# Reading a minibinder's interface with a nuclease, mutation by mutation

The target is a nuclease from Enterobacterales.

Target sequence: MLLTIPEIEKKLHEKFDPYQGEMDDLILKTRGSALANLSKLESNLNIKICNDFLVFLKTYNLDNFSLGNVAFGTGEDYVNTLIKLNKENDFNHWWVGHRRPEGVIVIAISDPYTILLNNNNNKIYGISGESYQFQKEEISKTFELFVRGVGSLFLKEGTVSEVAGAVGAVNQDFWQSL

Starting minibinder: SKDSVLYKLKDNLYNPVERAYDRFGRFMQKVVDKLSDEEIERRIDGFVDTFGADKERLRRILEEVRRER

Computed backbone of the complex, before any changes:
């Protein structure tokens, strides 16, 4: 039984608001201004953002946000963070031919995992490992389920097994690592 | 590079327990004179729950903050 994203937002506020700003990076906050730079993101990365992720980006400010152990933002504009992150050469060794697959982007980090969204099939993948011996695994059927799964587990609403099952993970390795 | 986005994202996750002690010290400096003992205990429990922080180390930080007041 996964929490909804609004429930996660509410619970994160309840949990962390009392800390006088010292835990604000753990609070999921709604956007105060319209999403900017979507066209720049899509043109720079030659992708079309899937609706599931787009709705989330338009609703929430990820600039300085981590959902538990899943880090999205660095403190600057998250869309620019995505552009920079996906153009950095650190990931080139993952891909055959040193080219990011069409439609696939890195959206977050949860060390030792790098979190990928495939905009063509809506699925979320985790990559772990070093050099050319890394493993890629499908960790959620959609971005919405991924956020709900991470939030539910962080807020202790469900077991690893229950969450991994609900998000459609092919195994529990990522979910157990949280 | 230390300015890379990947490094900054990993830095947010690296050693969250040790970074929690710095957060707790800053938090206590803001609130120690404003919160009841019961409220402070709930915040200590929150740091343990969120980060896996050591409760006795958090209490020592609290004592240091109180001594400096």
């Amino acid at each position: 039984m996964l929490l909804t994203i609004p429930e996660i937002e509410k619970k994160l506020h309840e949990k962390f608001d009392p800390y006088q700003g010292e835990m604000d990076d753990l609070i999921l906050k709604t956007r105060g201004s319209a999403l900017a730079n979507l066209s720049k993101l899509e043109s720079n990365l030659n992708i079309k953002i899937c609706n599931d992720f787009l709705v989330f980006l338009k609703t929430y400010n990820l600039d300085n946000f981590s959902l538990g152990n899943v880090a999205f933002g660095t403190g600057e504009d998250y869309v620019n963070t995505l552009i920079k992150l996906n153009k950095e050469n650190d990931f080139n060794h993952w891909w055959v031919g040193h080219r990011r697959p069409e439609g696939v982007i890195v959206i977050a980090i949860s060390d030792p995992y790098t979190i990928l969204l495939n905009n063509n099939n809506n699925k979320i993948y985790g990559i772990s490992g070093e050099s050319y011996q890394f493993q890629k695994e499908e960790i959620s059927k959609t971005f919405e389920l991924f956020v709900r799964g991470v939030g539910s587990l962080f807020l202790k609403e469900g077991t690893v097994s229950e969450v991994a099952g609900a998000v459609g993970a092919v195994n529990q390795d990522f979910w157990q690592s949280l | 590079s230390k300015d890379s986005v990947l490094y900054k994202l990993k830095d947010n996750l690296y050693n969250p327990v040790e970074r929690a002690y710095d957060r707790f010290g800053r938090f206590m400096q803001k609130v120690v004179d404003k919160l009841s003992d019961e409220e402070i205990e709930r915040r200590i429990d929150g740091f343990v729950d969120t980060f896996g922080a050591d409760k006795e180390r958090l209490r020592r930080i609290l004592e240091e903050v109180r001594r400096e007041r």

All structures and binding effects described here come from computation, and none has been measured.

## 1. K30I

If K30I is introduced, the predicted verdict for binding is no change. Binder K30, in helix 1, hydrogen-bonds to the backbone of target Q20 and forms a salt bridge with target E22. Isoleucine can do neither and simply rests against Q20.

The nonpolar contact may make up for the loss, or the lysine's bonds may be worth little, as is common where water competes for them. The starting sequence remains the working design.

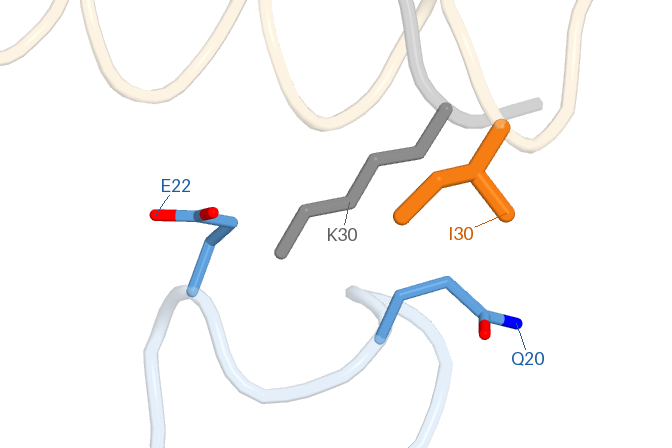
K30I beside target Q20 and E22, with the old side chain in gray, the new one in orange and target residues in blue, as in every close-up. Here and below, any dashes link polar atoms that lie close in one sampled model; the text follows the consensus of the predictions, so the two can differ.

## 2. F27N

The modelled interface after F27N is plausibly less stable. Binder F27, in helix 1, lays its ring against target Y19 and Q20. Asparagine replaces that packing with hydrogen bonds to the Y19 backbone and to Q20, while binder R43 picks up one to the backbone of target P18.

Extra hydrogen bonds need not help, because polar groups must give up water to form them. The likely reading is that this target loop benefits more from being covered by a broad ring. F27 stays.

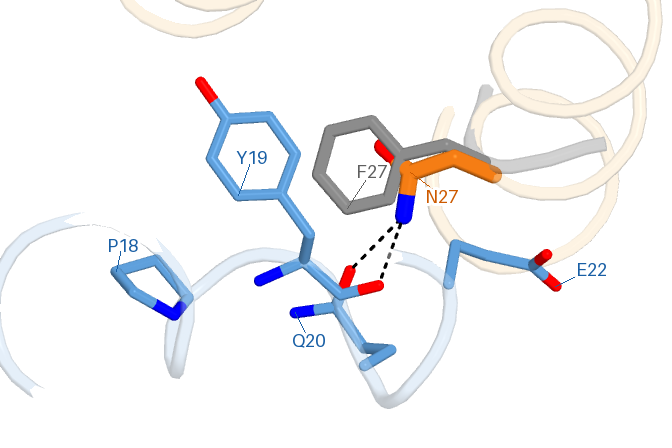
F27N with target P18, Y19, Q20 and E22.

## 3. K10S

Against the working design, the K10S variant loses on predicted affinity. Binder K10, in helix 1, only grazes target I109 and D111, and serine keeps just a faint contact with I109. Farther along the helix, binder F27 and V31 both lose their packing against target Q20.

The local contacts hardly explain this. Serine favors helices less than lysine does and offers less surface, so the helix may sit less well. The mutation is dropped.

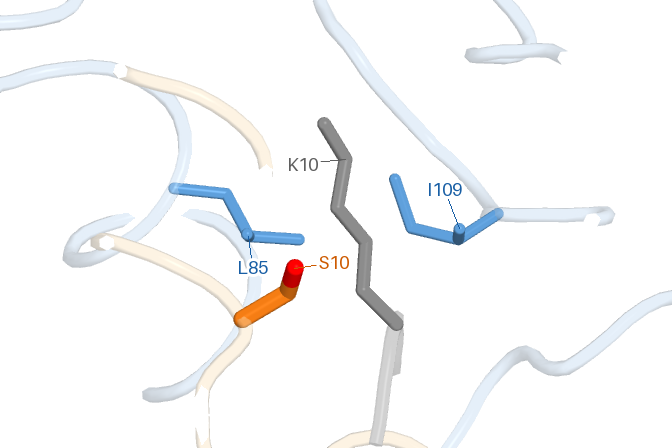
K10S near target L85 and I109, with the old binder superposed on the new pose.

## 4. F27Y/G46E

Per the model, F27Y/G46E probably enhances recognition of the target. Binder Y27 keeps a ring against target Y19, although it and binder V31 no longer lean on Q20. In helix 2, binder G46 was barely within reach of target Y19, and the new glutamate hydrogen-bonds to it. Binder R23 also gains contact with target M23.

Both helices now engage Y19 through these positions, and replacing a glycine should steady helix 2. Since the mutations arrive together, neither can take the credit alone. The pair goes into the working design.

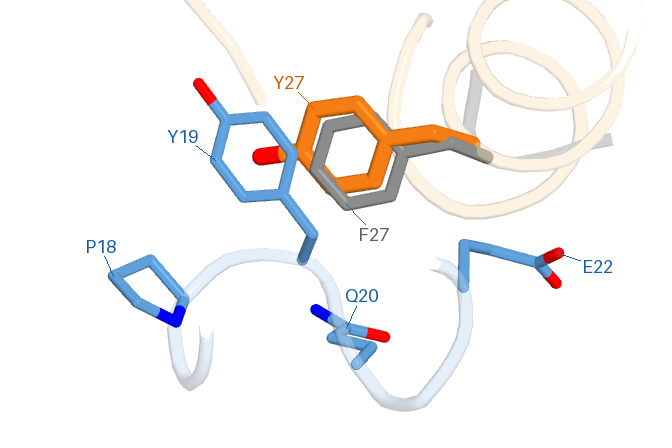
F27Y with target P18, Y19, Q20 and E22.

## 5. F47W

With F47W, the computed verdict for binding is impairment. Binder F47, in helix 2, sits against target Y19 and M23, and tryptophan touches the same residues. The losses come in helix 1, where binder V5, L6 and L9 give up contact with target L85, I109 and A71, respectively.

The larger ring finds no new partner and may prop the binder up enough to loosen a distant patch. The working design keeps F47.

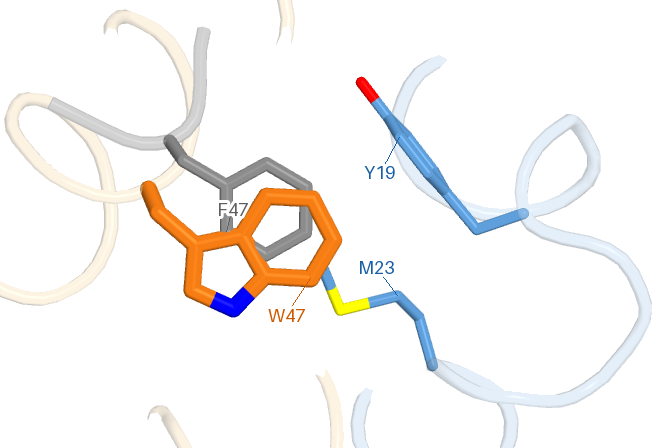
F47W with target Y19 and M23.

## 6. K8R/F51L

After K8R/F51L, the interface is predicted to be far less stable. Binder K8, in helix 1, lies against target T74, whereas arginine finds no lasting partner. Binder F51, in helix 2, spans target M23 and L26, but leucine reaches only M23. Binder L9 also loses target A71 and G73, and binder K10 loses a salt bridge with target D111.

Both mutations preserve chemical class, yet both shed contacts. An underfilled hydrophobic patch at M23 and L26 is a reasonable suspect, though K8R could contribute as well. Neither is kept.

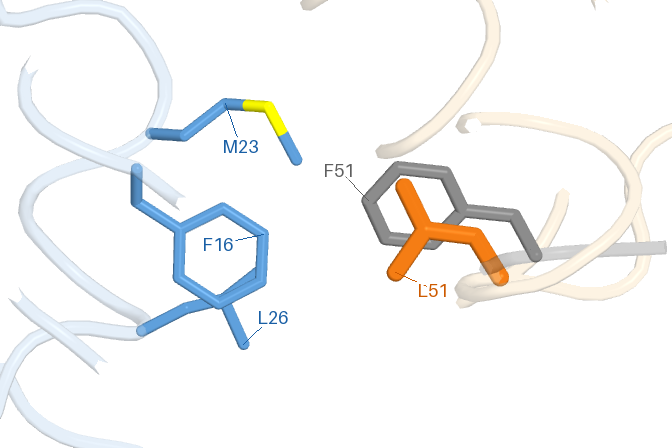
F51L with target F16, M23 and L26.

## 7. P16R

Compared with the working design, P16R wins on predicted affinity. Binder P16, in helix 1, scarcely meets target N69. Arginine reaches this loop and hydrogen-bonds to N69 and to the backbone of target G68.

Elsewhere, the backbone of binder V5 gains a hydrogen bond to target E88, and binder E46 settles against target K15 with a salt bridge. Binder K10 loses its bridge to target D111, and binder R23 and K30 lose packing against target M23 and E22, respectively.

Arginine's long donor side chain suits a loop with available acceptors. Removing proline, which lacks a backbone NH, may also help the helix. P16R joins F27Y/G46E in the working design.

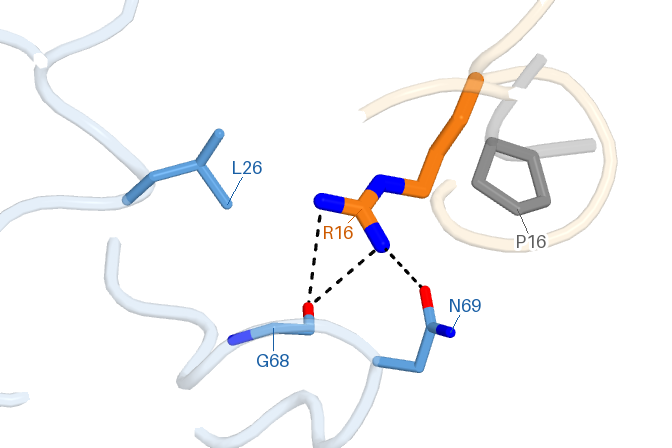
P16R with target L26, G68 and N69.

## 8. V5L/V31T

According to the model, V5L/V31T probably impairs recognition of the target. Binder V5, near the start of helix 1, nestles against target K84 and L85 while its backbone bonds to E88. Leucine gives these up for target T81, and binder L6 gains target W94. Binder position 31 only brushes target Q20, whether it holds valine or threonine.

The visible disruption is around position 5, but this design alone cannot separate the mutations. Both are discarded.

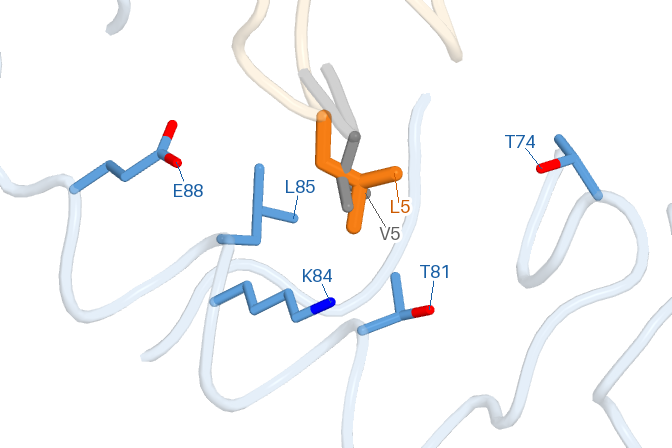
V5L with target T74, T81, K84, L85 and E88.

## 9. L13F/R16E

If L13F/R16E is introduced, binding is expected to suffer. Binder L13, in helix 1, fits against target A71, I109 and S110. Phenylalanine keeps S110 but otherwise moves to the polar N69 and D111. Binder E16 loses arginine's hydrogen bonds to target G68 and N69, and a regained salt bridge from binder K10 to target D111 does not make up the difference.

Either mutation could be responsible: the ring leaves the nonpolar partners that leucine had, and glutamate cannot donate a hydrogen bond to a backbone carbonyl. L13 and R16 stay.

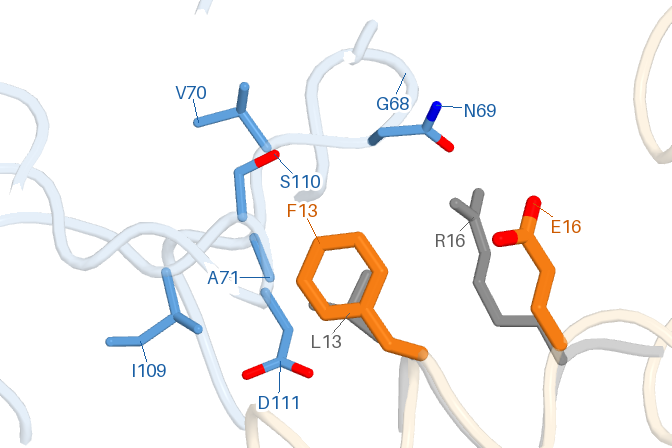
L13F/R16E with target G68, N69, V70, A71, I109, S110 and D111.

## 10. K10W

The modelled interface after K10W is plausibly as stable as before. Where binder K10 only skims target I109 and D111, tryptophan spreads along the whole stretch from I109 to Y113. Meanwhile, binder L6 trades target I109 for W94.

A wider footprint brings no predicted gain, perhaps because it covers a charged aspartate and shifts L6. Taken with K10S, this suggests that position 10 accepts quite different large side chains more readily than a small polar one. K10 is retained.

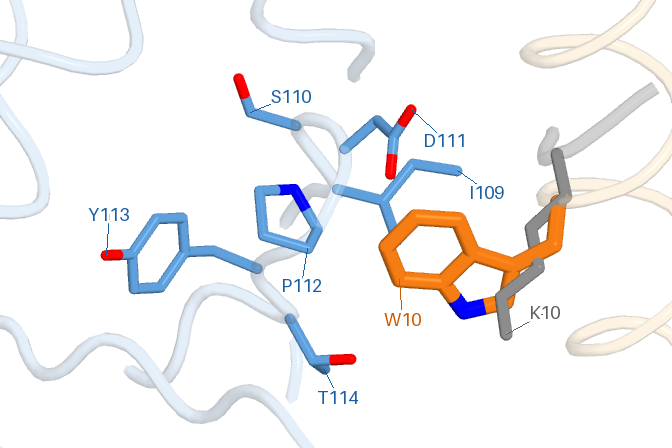
K10W with target I109, S110, D111, P112, Y113 and T114.

## 11. V5L

Against the working design, V5L alone loses on computed affinity. This time binder L5 holds on to target K84 and L85 and adds T81, but the backbone hydrogen bond to E88 is again missing. Binder L6 swaps target F91 for W94.

So V5L is unfavorable without V31T and could account for design 8. In both cases the longer side chain seems to nudge the start of helix 1 away from E88. Valine stays.

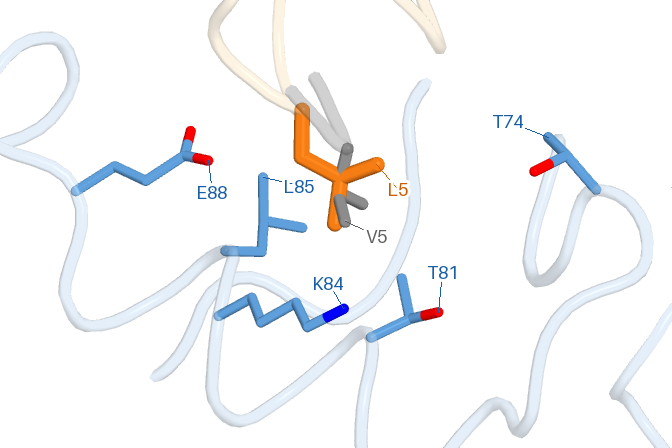
V5L on its own with target T74, T81, K84, L85 and E88.

## 12. L13P/Y27L

Per the model, L13P/Y27L probably weakens recognition of the target. Binder P13 abandons target A71, I109 and S110 and barely reaches T74. Binder Y27, which in the working design lies against target P18 and Y19 and hydrogen-bonds to the P18 backbone, becomes a leucine touching Y19 and Q20.

The binder shifts on the target. Its V31 gains target Q20, while its V5 loses K84, L85 and E88. A proline distorting helix 1 would fit this movement, although losing the tyrosine may matter too. Neither mutation is carried forward.

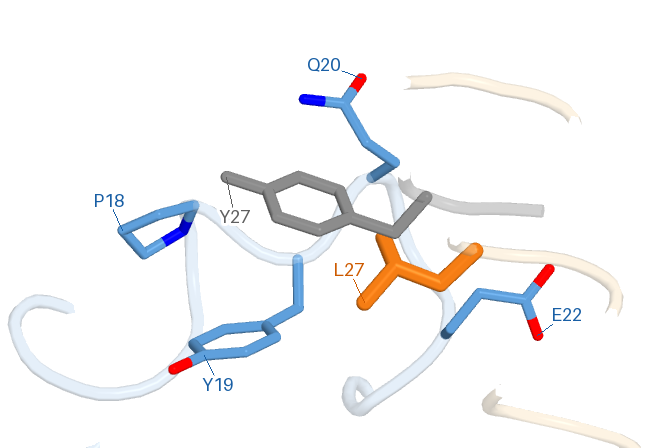
Y27L with target P18, Y19, Q20 and E22.

## 13. K30W/E46F

With K30W/E46F, the predicted verdict for binding is severe impairment. Binder W30 exchanges the salt bridge to target E22 for contact with Q20. Binder F46 touches target K15, F16, Y19 and M23, but cannot form glutamate's salt bridge with K15. Binder Y27 gains target Q20 and loses its hydrogen bond to the P18 backbone.

K30I removed the E22 bridge with no predicted cost, so that loss is an unlikely explanation by itself. Crowding by the new rings, or leaving K15 without its charged partner, seems more plausible, though the mutations are not tested separately. The working design is unchanged.

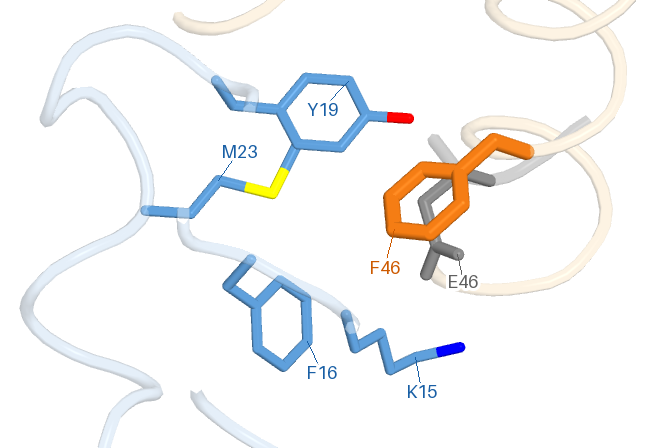
E46F with target K15, F16, Y19 and M23.

## 14. L9M

The computed interface after L9M is about as stable as before. Binder L9, in helix 1, sits among target A71, T74, L85 and I109. Methionine keeps all of these except L85.

A flexible hydrophobic side chain of similar size apparently fills this site well enough. With no predicted gain, L9 stays.

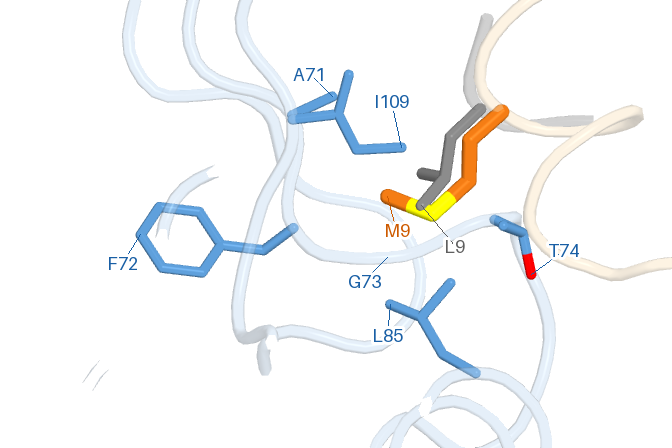
L9M with target A71, F72, G73, T74, L85 and I109.

## 15. R16P/D49E

Against the working design, R16P/D49E loses on predicted affinity. Restoring proline at binder position 16 removes the hydrogen bonds to target G68 and N69. In helix 2, binder D49 forms a salt bridge with target K156, whereas the longer glutamate merely touches it.

Binder E46 also loses target K15 and Y19. New salt bridges from binder K10 to target D111 and from binder R19 to target D25, plus contact between binder R23 and target M23, do not compensate. The result agrees with design 7, where arginine was favored over proline, but the share due to D49E is unknown. Both mutations are dropped.

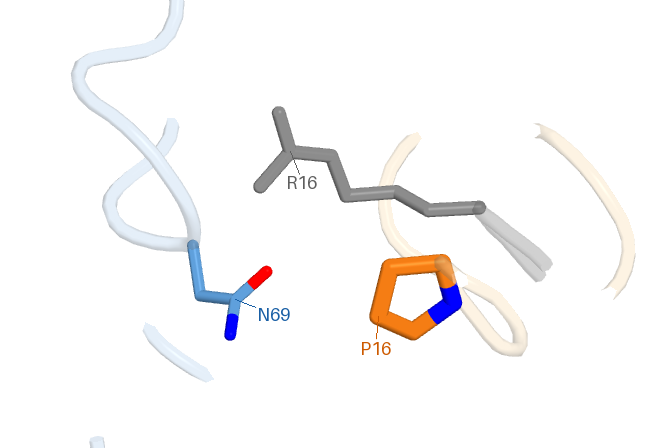
R16P near target N69, with the old binder superposed on the new pose.

## What this target wants from a binder

The best design overall is design 7, carrying P16R/F27Y/G46E. It is predicted to bind better than the starting sequence, and its interface is modelled with confidence.

Final sequence: SKDSVLYKLKDNLYNRVERAYDRFGRYMQKVVDKLSDEEIERRIDEFVDTFGADKERLRRILEEVRRER

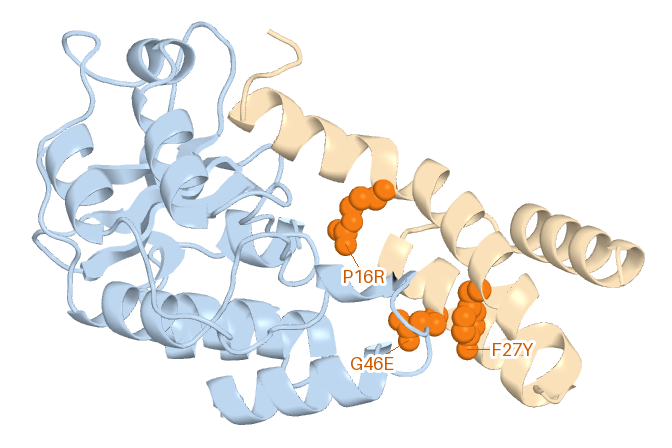
The final complex, with the target in pale blue, the binder in pale orange and the side chains that differ from the start as orange spheres.

Along the first part of helix 1, the predictions favor modestly sized aliphatic side chains. Binder V5, L6, L9 and L13 cover the surface around target A71, L85, F91 and I109. Valine is preferred to leucine at position 5, while position 9 also accepts methionine. At binder position 16, they favor arginine, which donates hydrogen bonds to target G68 and N69.

Around target Y19, M23 and L26, the favored arrangement has rings at binder positions 27, 47 and 51, with phenylalanine preferred to tryptophan at 47. Complementary charges border this patch: binder E46 and D49 pair with target K15 and K156, and binder R23 and R26 with target D25 and E22. The support for E46 and F51 comes only from paired mutations, and R23 and R26 were never varied. Binder position 30 can do without its charge, and position 10 accepts lysine or tryptophan.

The predictions argue against proline within helix 1, small polar residues at binder positions 10 and 27, and extra bulk where the fit is already close. Several designs add contacts with no predicted benefit, so judge each mutation by what it does to the whole interface.